# Tuning a minibinder against a short chain dehydrogenase

The target was a short chain dehydrogenase from Sphingomonadaceae.

Target sequence: MTTKYLIAFTNPVSVEQEQAYNDWYNGTHLPEVTALPGFRSAKRFKASASQLAGDPQFQYVALYELDDVETAVAALGKSAPDLTQTDTTAPEMQLIVVEEVFEHVPA

Starting binder: QSRSLLERIAELIELAIELVRIYPFPNRRVIRIVIYILRQFIRFLKRRRRREGEIAEGVFVYEYYRIKHFLRRLIREERERRRRRRQ

Here is the predicted structure of the unmutated complex.
């Protein structure tokens, strides 16, 4: 059975609101979403300062590990009106559901 | 509360129209938001015609609430700002 993920690309609405955006995401949003059926865990990433070419469109990535895609996405849609909202997130986002197709582990 | 996905898209479009009305000379940010909403509508129509429609629905409803919250806040703040100028 291959691991599946929901990957969410987002930005804070502004540099001035970035700390508030991260506080909400880390302290409120991740806990609320990962408590839903079908979600196992999550971690977040910020684009590295080591980018060698152009700025990425999104500065932050949330990686949610899923137990079951259909359960997780249905629960997310059903719970959406009850999730805590924030004024600190830019409206543009990209969400992708992915599954592992190959893993290489060095010997 | 179950609403059709087309009704949700129509609501987002109405909110975007309201935002444009408040800014009679819309700035780059307003134009960007309108284009983004139109792109979400096109993406939804493509996904709905495929077997992935049920999964796409959950993701879209999540996105819908985030976008609606953002638009309602922008409209509310601009209306308040205009009322204060009339004092």
């Amino acid at each position: 059975m291959t691991t599946k993920y929901l990957i969410a690309f987002t930005n804070p609405v502004s540099v001035e609101q970035e700390q508030a955006y991260n506080d909400w995401y880390n302290g409120t949003h991740l806990p609320e979403v990962t408590a839903l059926p079908g979600f196992r865990s999550a971690k977040r990433f910020k684009a590295s300062a080591s980018q060698l070419a152009g700025d990425p469109q999104f500065q932050y990535v949330a990686l949610y590990e899923l137990d079951d895609v259909e359960t997780a996405v249905a629960a997310l849609g059903k719970s959406a009106p009850d999730l805590t909202q924030t004024d600190t997130t830019a409206p543009e986002m990209q969400l992708i559901v992915v599954e592992e197709v190959f893993e290489h582990v060095p010997a | 509360q179950s609403r059709s996905l087309l009704e949700r898209i129509a609501e987002l479009i109405e909110l975007a129209i309201e935002l444009v009305r408040i800014y009679p000379f819309p700035n780059r940010r307003v134009i960007r938001i309108v284009i983004y909403i139109l792109r979400q509508f096109i993406r939804f129509l493509k996904r709905r015609r495929r077997r992935e429609g049920e999964i796409a629905e959950g993701v879209f409803v999540y996105e819908y609430y985030r976008i609606k919250h953002f638009l309602r806040r922008l409209i509310r703040e601009e209306r308040e700002r205009r009322r204060r100028r009339r004092q």

Nothing was measured at the bench; all structures and effects on binding were computed predictions.

## Round 1: Val61Ile

Val61Ile, in the binder's third helix, was predicted to be tolerated, and the starting design remained the reference, the best design so far. Both side chains rested against the target's Gly77. Glycine leaves its backbone exposed, and this patch apparently had room for an extra carbon without rewarding it.

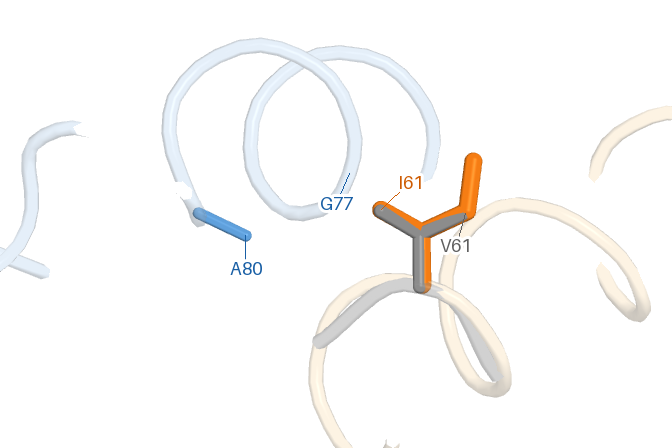
Val61Ile near the target's Gly77 and Ala80, with the old side chain in gray, the new one in orange and target residues in blue. In every panel, a dashed line is a polar contact in that particular model; a bond that most other predictions lack is treated as absent in the text.

## Round 2: Arg73Lys

With Arg73Lys, further along helix 3, the modelled interaction was about as strong as before, and the reference stood. Arginine had formed a salt bridge with the target's Asp87. Lysine still touched that residue but lost the bridge, suggesting that the ion pair contributed little.

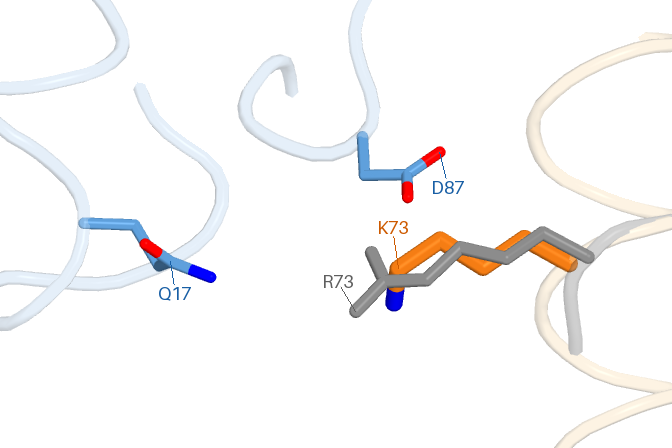
Arg73Lys with the target's Gln17 and Asp87.

## Round 3: Glu52Pro

Glu52Pro gave a better predicted binder and became the new reference. Neither residue at this binder loop position made steady contact with the target, although the target's Val73 now met the binder's Val59 instead of Ile55. Proline restricts the backbone and may have helped position helix 3, but the contacts alone did not explain the gain.

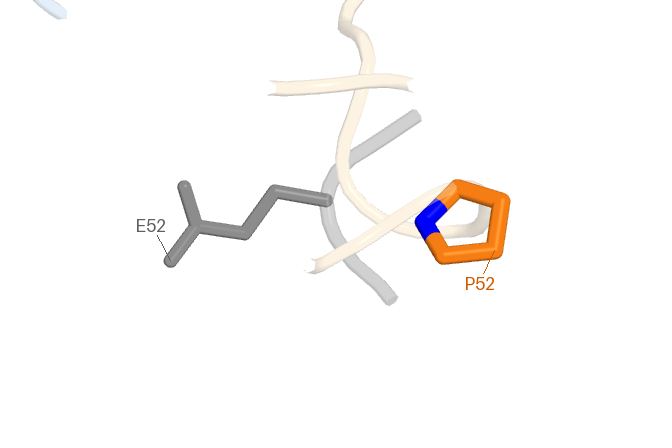
Glu52Pro, with the old binder laid onto the new pose and no target residue near enough to draw.

## Round 4: Ile67Gln

Ile67Gln, in helix 3, came out behind the Pro52 reference in the prediction and was dropped. Isoleucine had only grazed the target's Pro91 and Met93. Glutamine lay against Pro91 and hydrogen-bonded to its backbone, while the binder's Arg66 gained a hydrogen bond to the target's His29. These bonds may not have repaid the cost of taking a polar amide out of water.

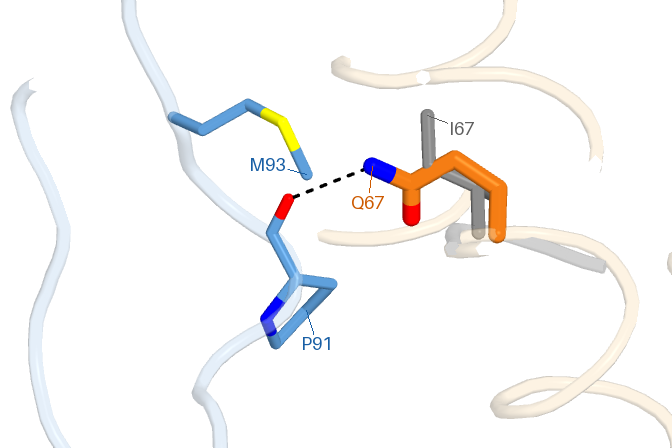
Ile67Gln beside the target's Pro91 and Met93.

## Round 5: Arg32Lys

Arg32Lys, in helix 2, left predicted binding essentially unchanged and was not adopted. Arginine's salt bridge to the target's Glu92 gave way to a marginal contact from lysine. Surface salt bridges compete with water, which could explain why losing this one mattered so little.

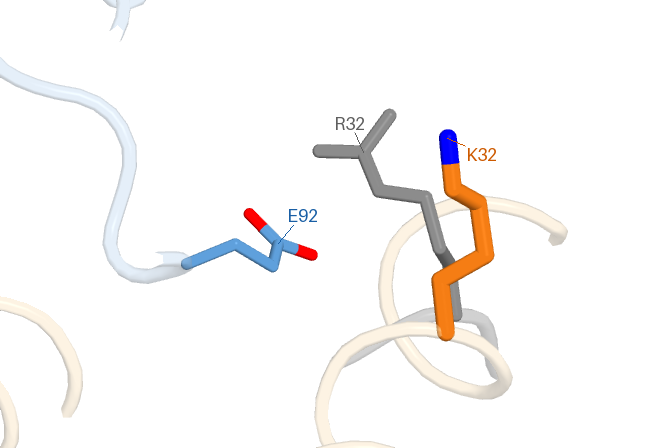
Arg32Lys next to the target's Glu92.

## Round 6: Ser2Gln

The prediction put Ser2Gln level with the reference, so serine stayed. The position lay in a loop at the binder's N-terminus, where neither side chain engaged the target consistently.

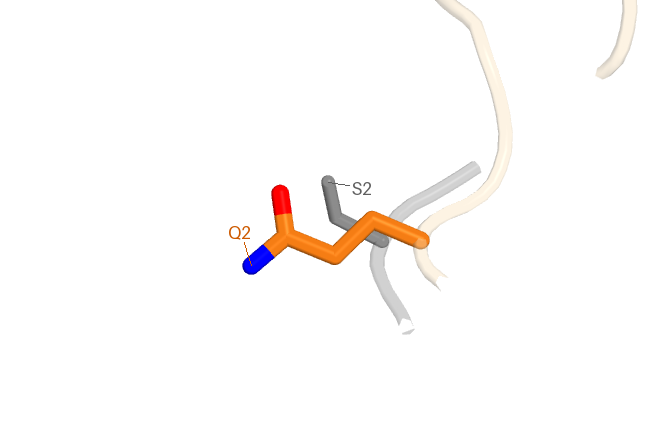
Ser2Gln, with no target residue close enough to show.

## Round 7: Arg73Ser

Arg73Ser was predicted to be tolerated, leaving the reference in place. There, arginine leaned on the target's Asp87, salt-bridged to it and hydrogen-bonded to its backbone. Serine offered just a hydrogen bond to Asp87, and the binder's Phe70 picked up contact with the target's Val13. Neither length nor positive charge seemed essential here.

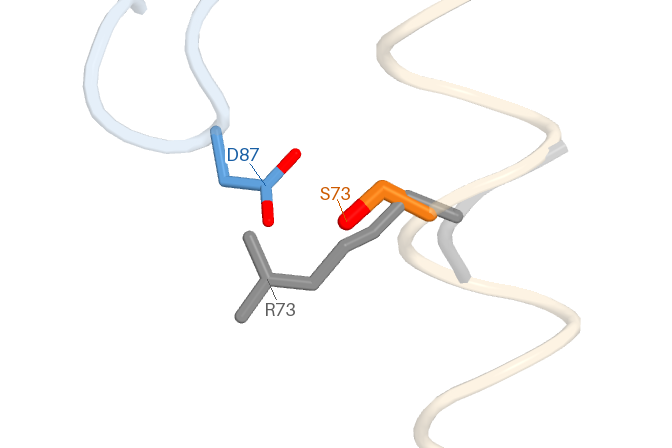
Arg73Ser alongside the target's Asp87.

## Round 8: Arg73Asn

Arg73Asn was expected to bind about as well as the reference and was not carried forward. Asparagine gave up the salt bridge but touched and hydrogen-bonded to the target's Asp87, and the binder's Phe70 again reached the target's Val13. A neutral polar partner appeared sufficient for this aspartate.

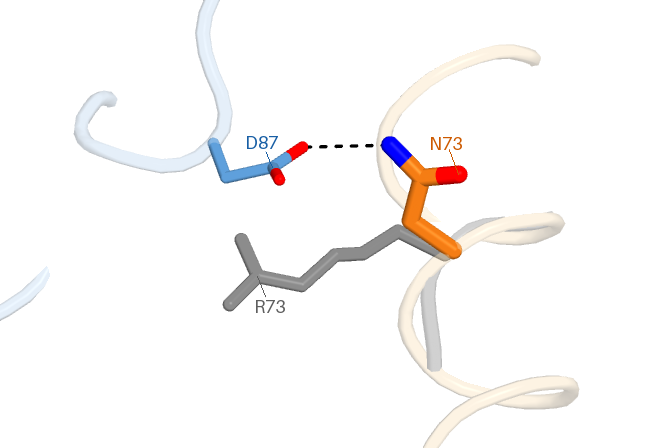
Arg73Asn with the target's Asp87.

## Round 9: Val61Thr

The modelled interaction got weaker with Val61Thr, so valine was kept. Threonine still sat against the target's Gly77. It has nearly valine's shape but replaces a methyl with a hydroxyl, so the likely cost was added polarity against a stretch of target helix better covered by hydrocarbon.

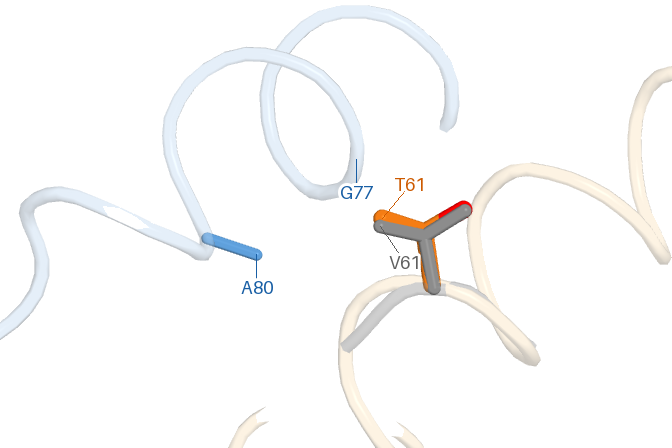
Val61Thr near the target's Gly77 and Ala80.

## Round 10: Gly58Ser

Gly58Ser, in helix 3, made a poorer predicted binder and was discarded. Glycine had lightly brushed the target's Val73, Leu76 and Gly77. Serine pressed on Val73, which lost the binder's Val59 and regained its Ile55. Even a small side chain may have disturbed the close approach of the two helices.

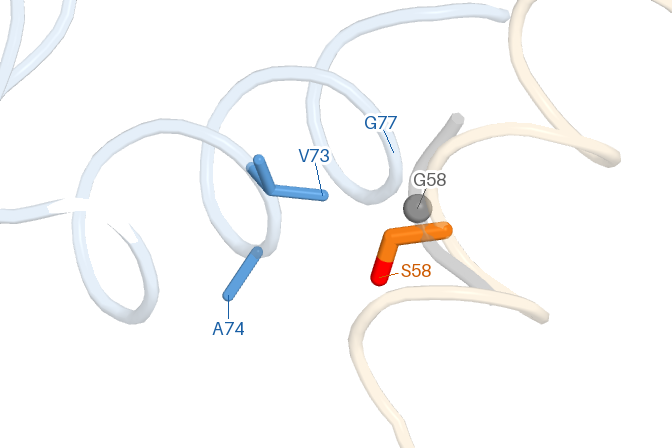
Gly58Ser with the target's Val73, Ala74 and Gly77.

## Round 11: Val59Glu

Val59Glu was predicted to be damaging and was not retained. From helix 3, valine had spanned the target's Val73 and Leu95; glutamate kept only Leu95, with which the binder's Glu63 lost contact. A charge beside these hydrophobic residues was probably costly. New contacts elsewhere, including hydrogen bonds from the binder's Tyr36 and Arg66 to the target backbone, did not compensate.

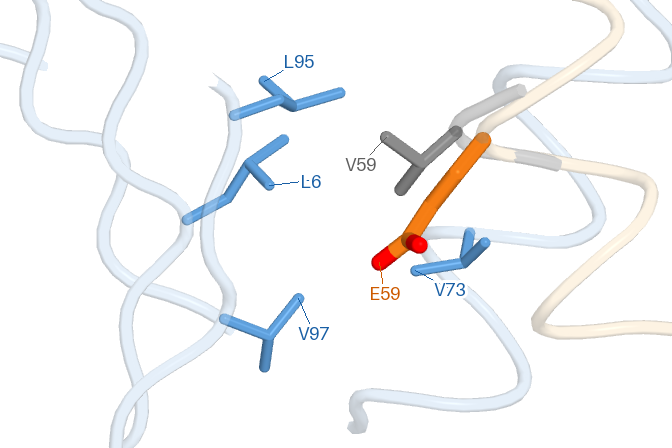
Val59Glu among the target's Leu6, Val73, Leu95 and Val97.

## Round 12: His69Ser

His69Ser, also in helix 3, was expected to be a much weaker binder, and histidine stayed. Its ring had lain against the target's Gln85, with a hydrogen bond to Asp87, whereas serine scarcely reached Gln85 and Thr86. The binder's Val59 also lost the target's Val73. The short side chain presumably left this target loop poorly supported.

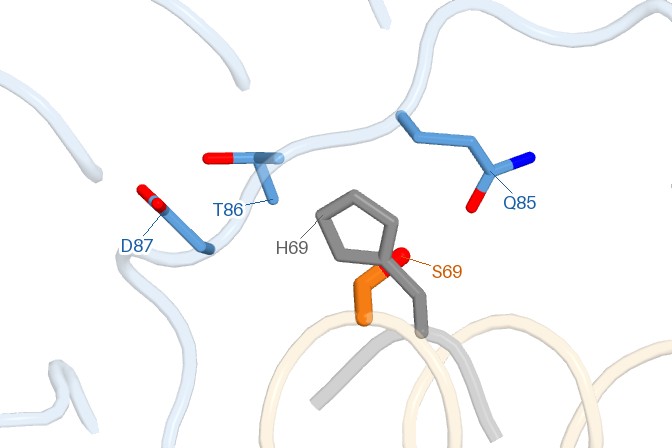
His69Ser beside the target's Gln85, Thr86 and Asp87.

## Round 13: His69Tyr

His69Tyr came out about even in the prediction, and the reference held. Tyrosine lacked histidine's hydrogen bond but stretched across the target's Gln85, Thr86 and Asp87. That aspartate also lost its backbone hydrogen bond with the binder's Arg73 and came near the binder's like-charged Glu77. Taken with the serine result, this suggested that a ring covering the loop mattered more than histidine's particular bond.

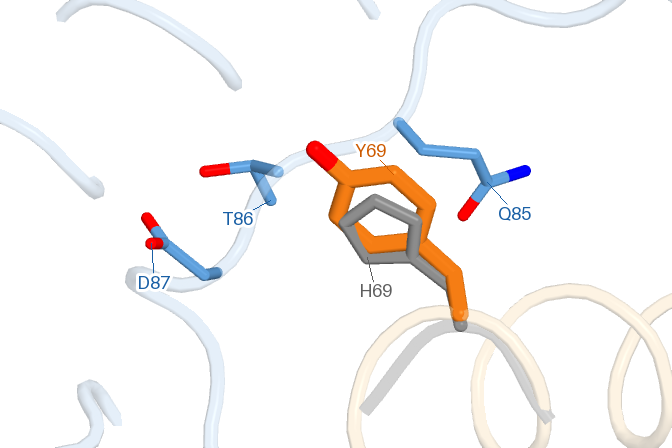
His69Tyr beside the target's Gln85, Thr86 and Asp87.

## Round 14: Val61Ala

Val61Ala weakened the modelled interaction and was set aside. Alanine still met the target's Gly77, and the binder's Arg66 even gained contacts with the target's His29 and Thr89. With isoleucine tolerated and threonine disfavored, binder position 61 seemed to need both nonpolar character and more bulk than a methyl group.

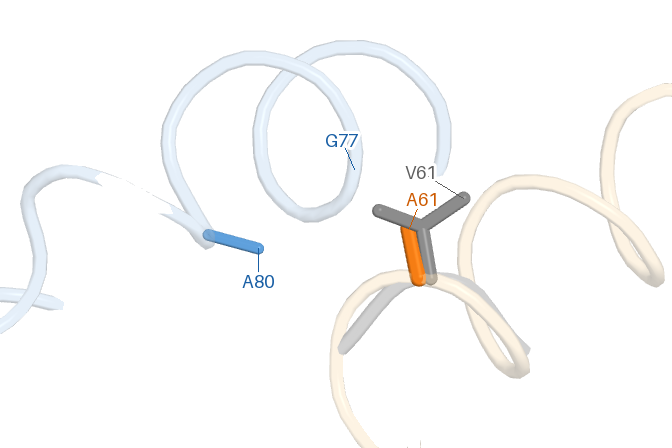
Val61Ala near the target's Gly77 and Ala80.

## Round 15: Arg66His

Arg66His, in helix 3, fell behind in the prediction, so arginine remained. Arginine had rested on the target's Met93. Histidine kept that contact, added Thr89 and Pro91, and hydrogen-bonded to the backbone of Ala90 and Pro91. The richer contacts did not explain the outcome, a reminder that touching more of a target need not improve predicted binding.

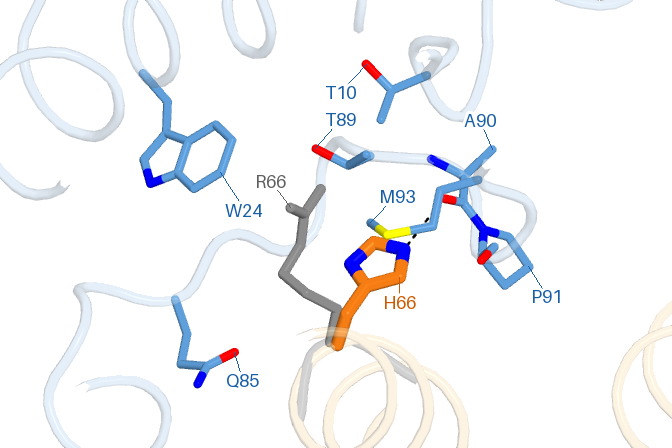
Arg66His amid target residues including Thr89, Ala90, Pro91 and Met93.

## Round 16: Phe70Tyr

Phe70Tyr, in helix 3, was predicted to be advantageous and joined Pro52 in the reference. Both rings lay against the target's Pro91, a common pairing of aromatic and proline. The binder's Glu63 lost the target's Leu95, and its Arg73 lost the hydrogen bond to the target's Asp87 backbone. The contacts gave no clear reason for the gain, though the hydroxyl may have suited a partly exposed site.

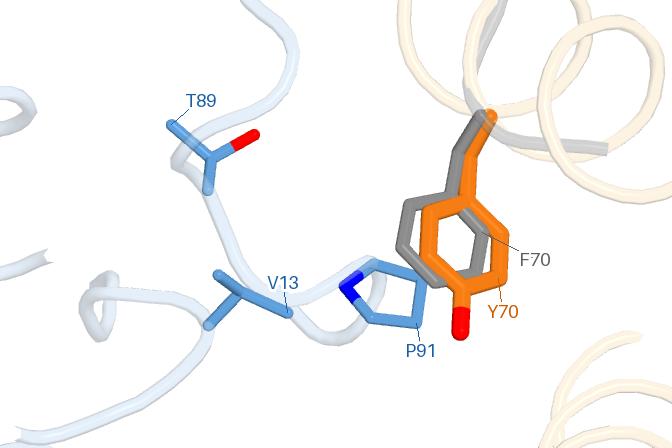
Phe70Tyr with the target's Val13, Thr89 and Pro91.

## The final design: Glu52Pro/Phe70Tyr

The best design overall carried Glu52Pro/Phe70Tyr. It was a far better predicted binder than the start, with a confidently modelled interface.

Final binder: QSRSLLERIAELIELAIELVRIYPFPNRRVIRIVIYILRQFIRFLKRRRRRPGEIAEGVFVYEYYRIKHYLRRLIREERERRRRRRQ

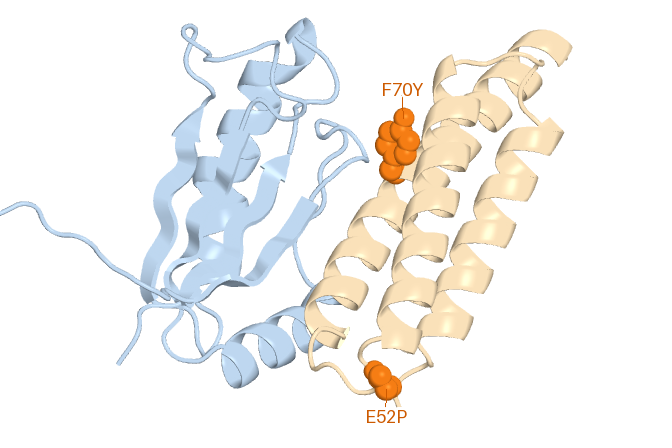
The final complex, with the target in pale blue, the binder in pale orange and the Glu52Pro/Phe70Tyr side chains as orange spheres.

## What the target wanted from a binder

The predictions favored an interface carried by the binder's third helix. Its early part called for tiny glycine at 58, a nonpolar residue at 59 against the target's Val73 and Leu95, and valine or isoleucine at 61 over the target's Gly77. Further along, rings were preferred: histidine or tyrosine at 69 beside the target's Gln85 to Asp87, and tyrosine at 70 on its Pro91. Away from the interface, proline was favored at binder position 52.

Other modelled contacts were never varied, so their ideal side chains remained unknown. The binder's Tyr62 met the target's His29, Leu76, Leu83 and Leu95, its Tyr65 covered the target's Ala80 and Pro81, and its Tyr36 and Glu63 engaged the target's Met93.

The salt bridges from binder positions 32 and 73 each appeared dispensable. The predictions argued against serine at 58, an acid at 59, a polar or undersized residue at 61, histidine at 66, glutamine at 67 and, most strongly, trading the ring at 69 for a short side chain such as serine.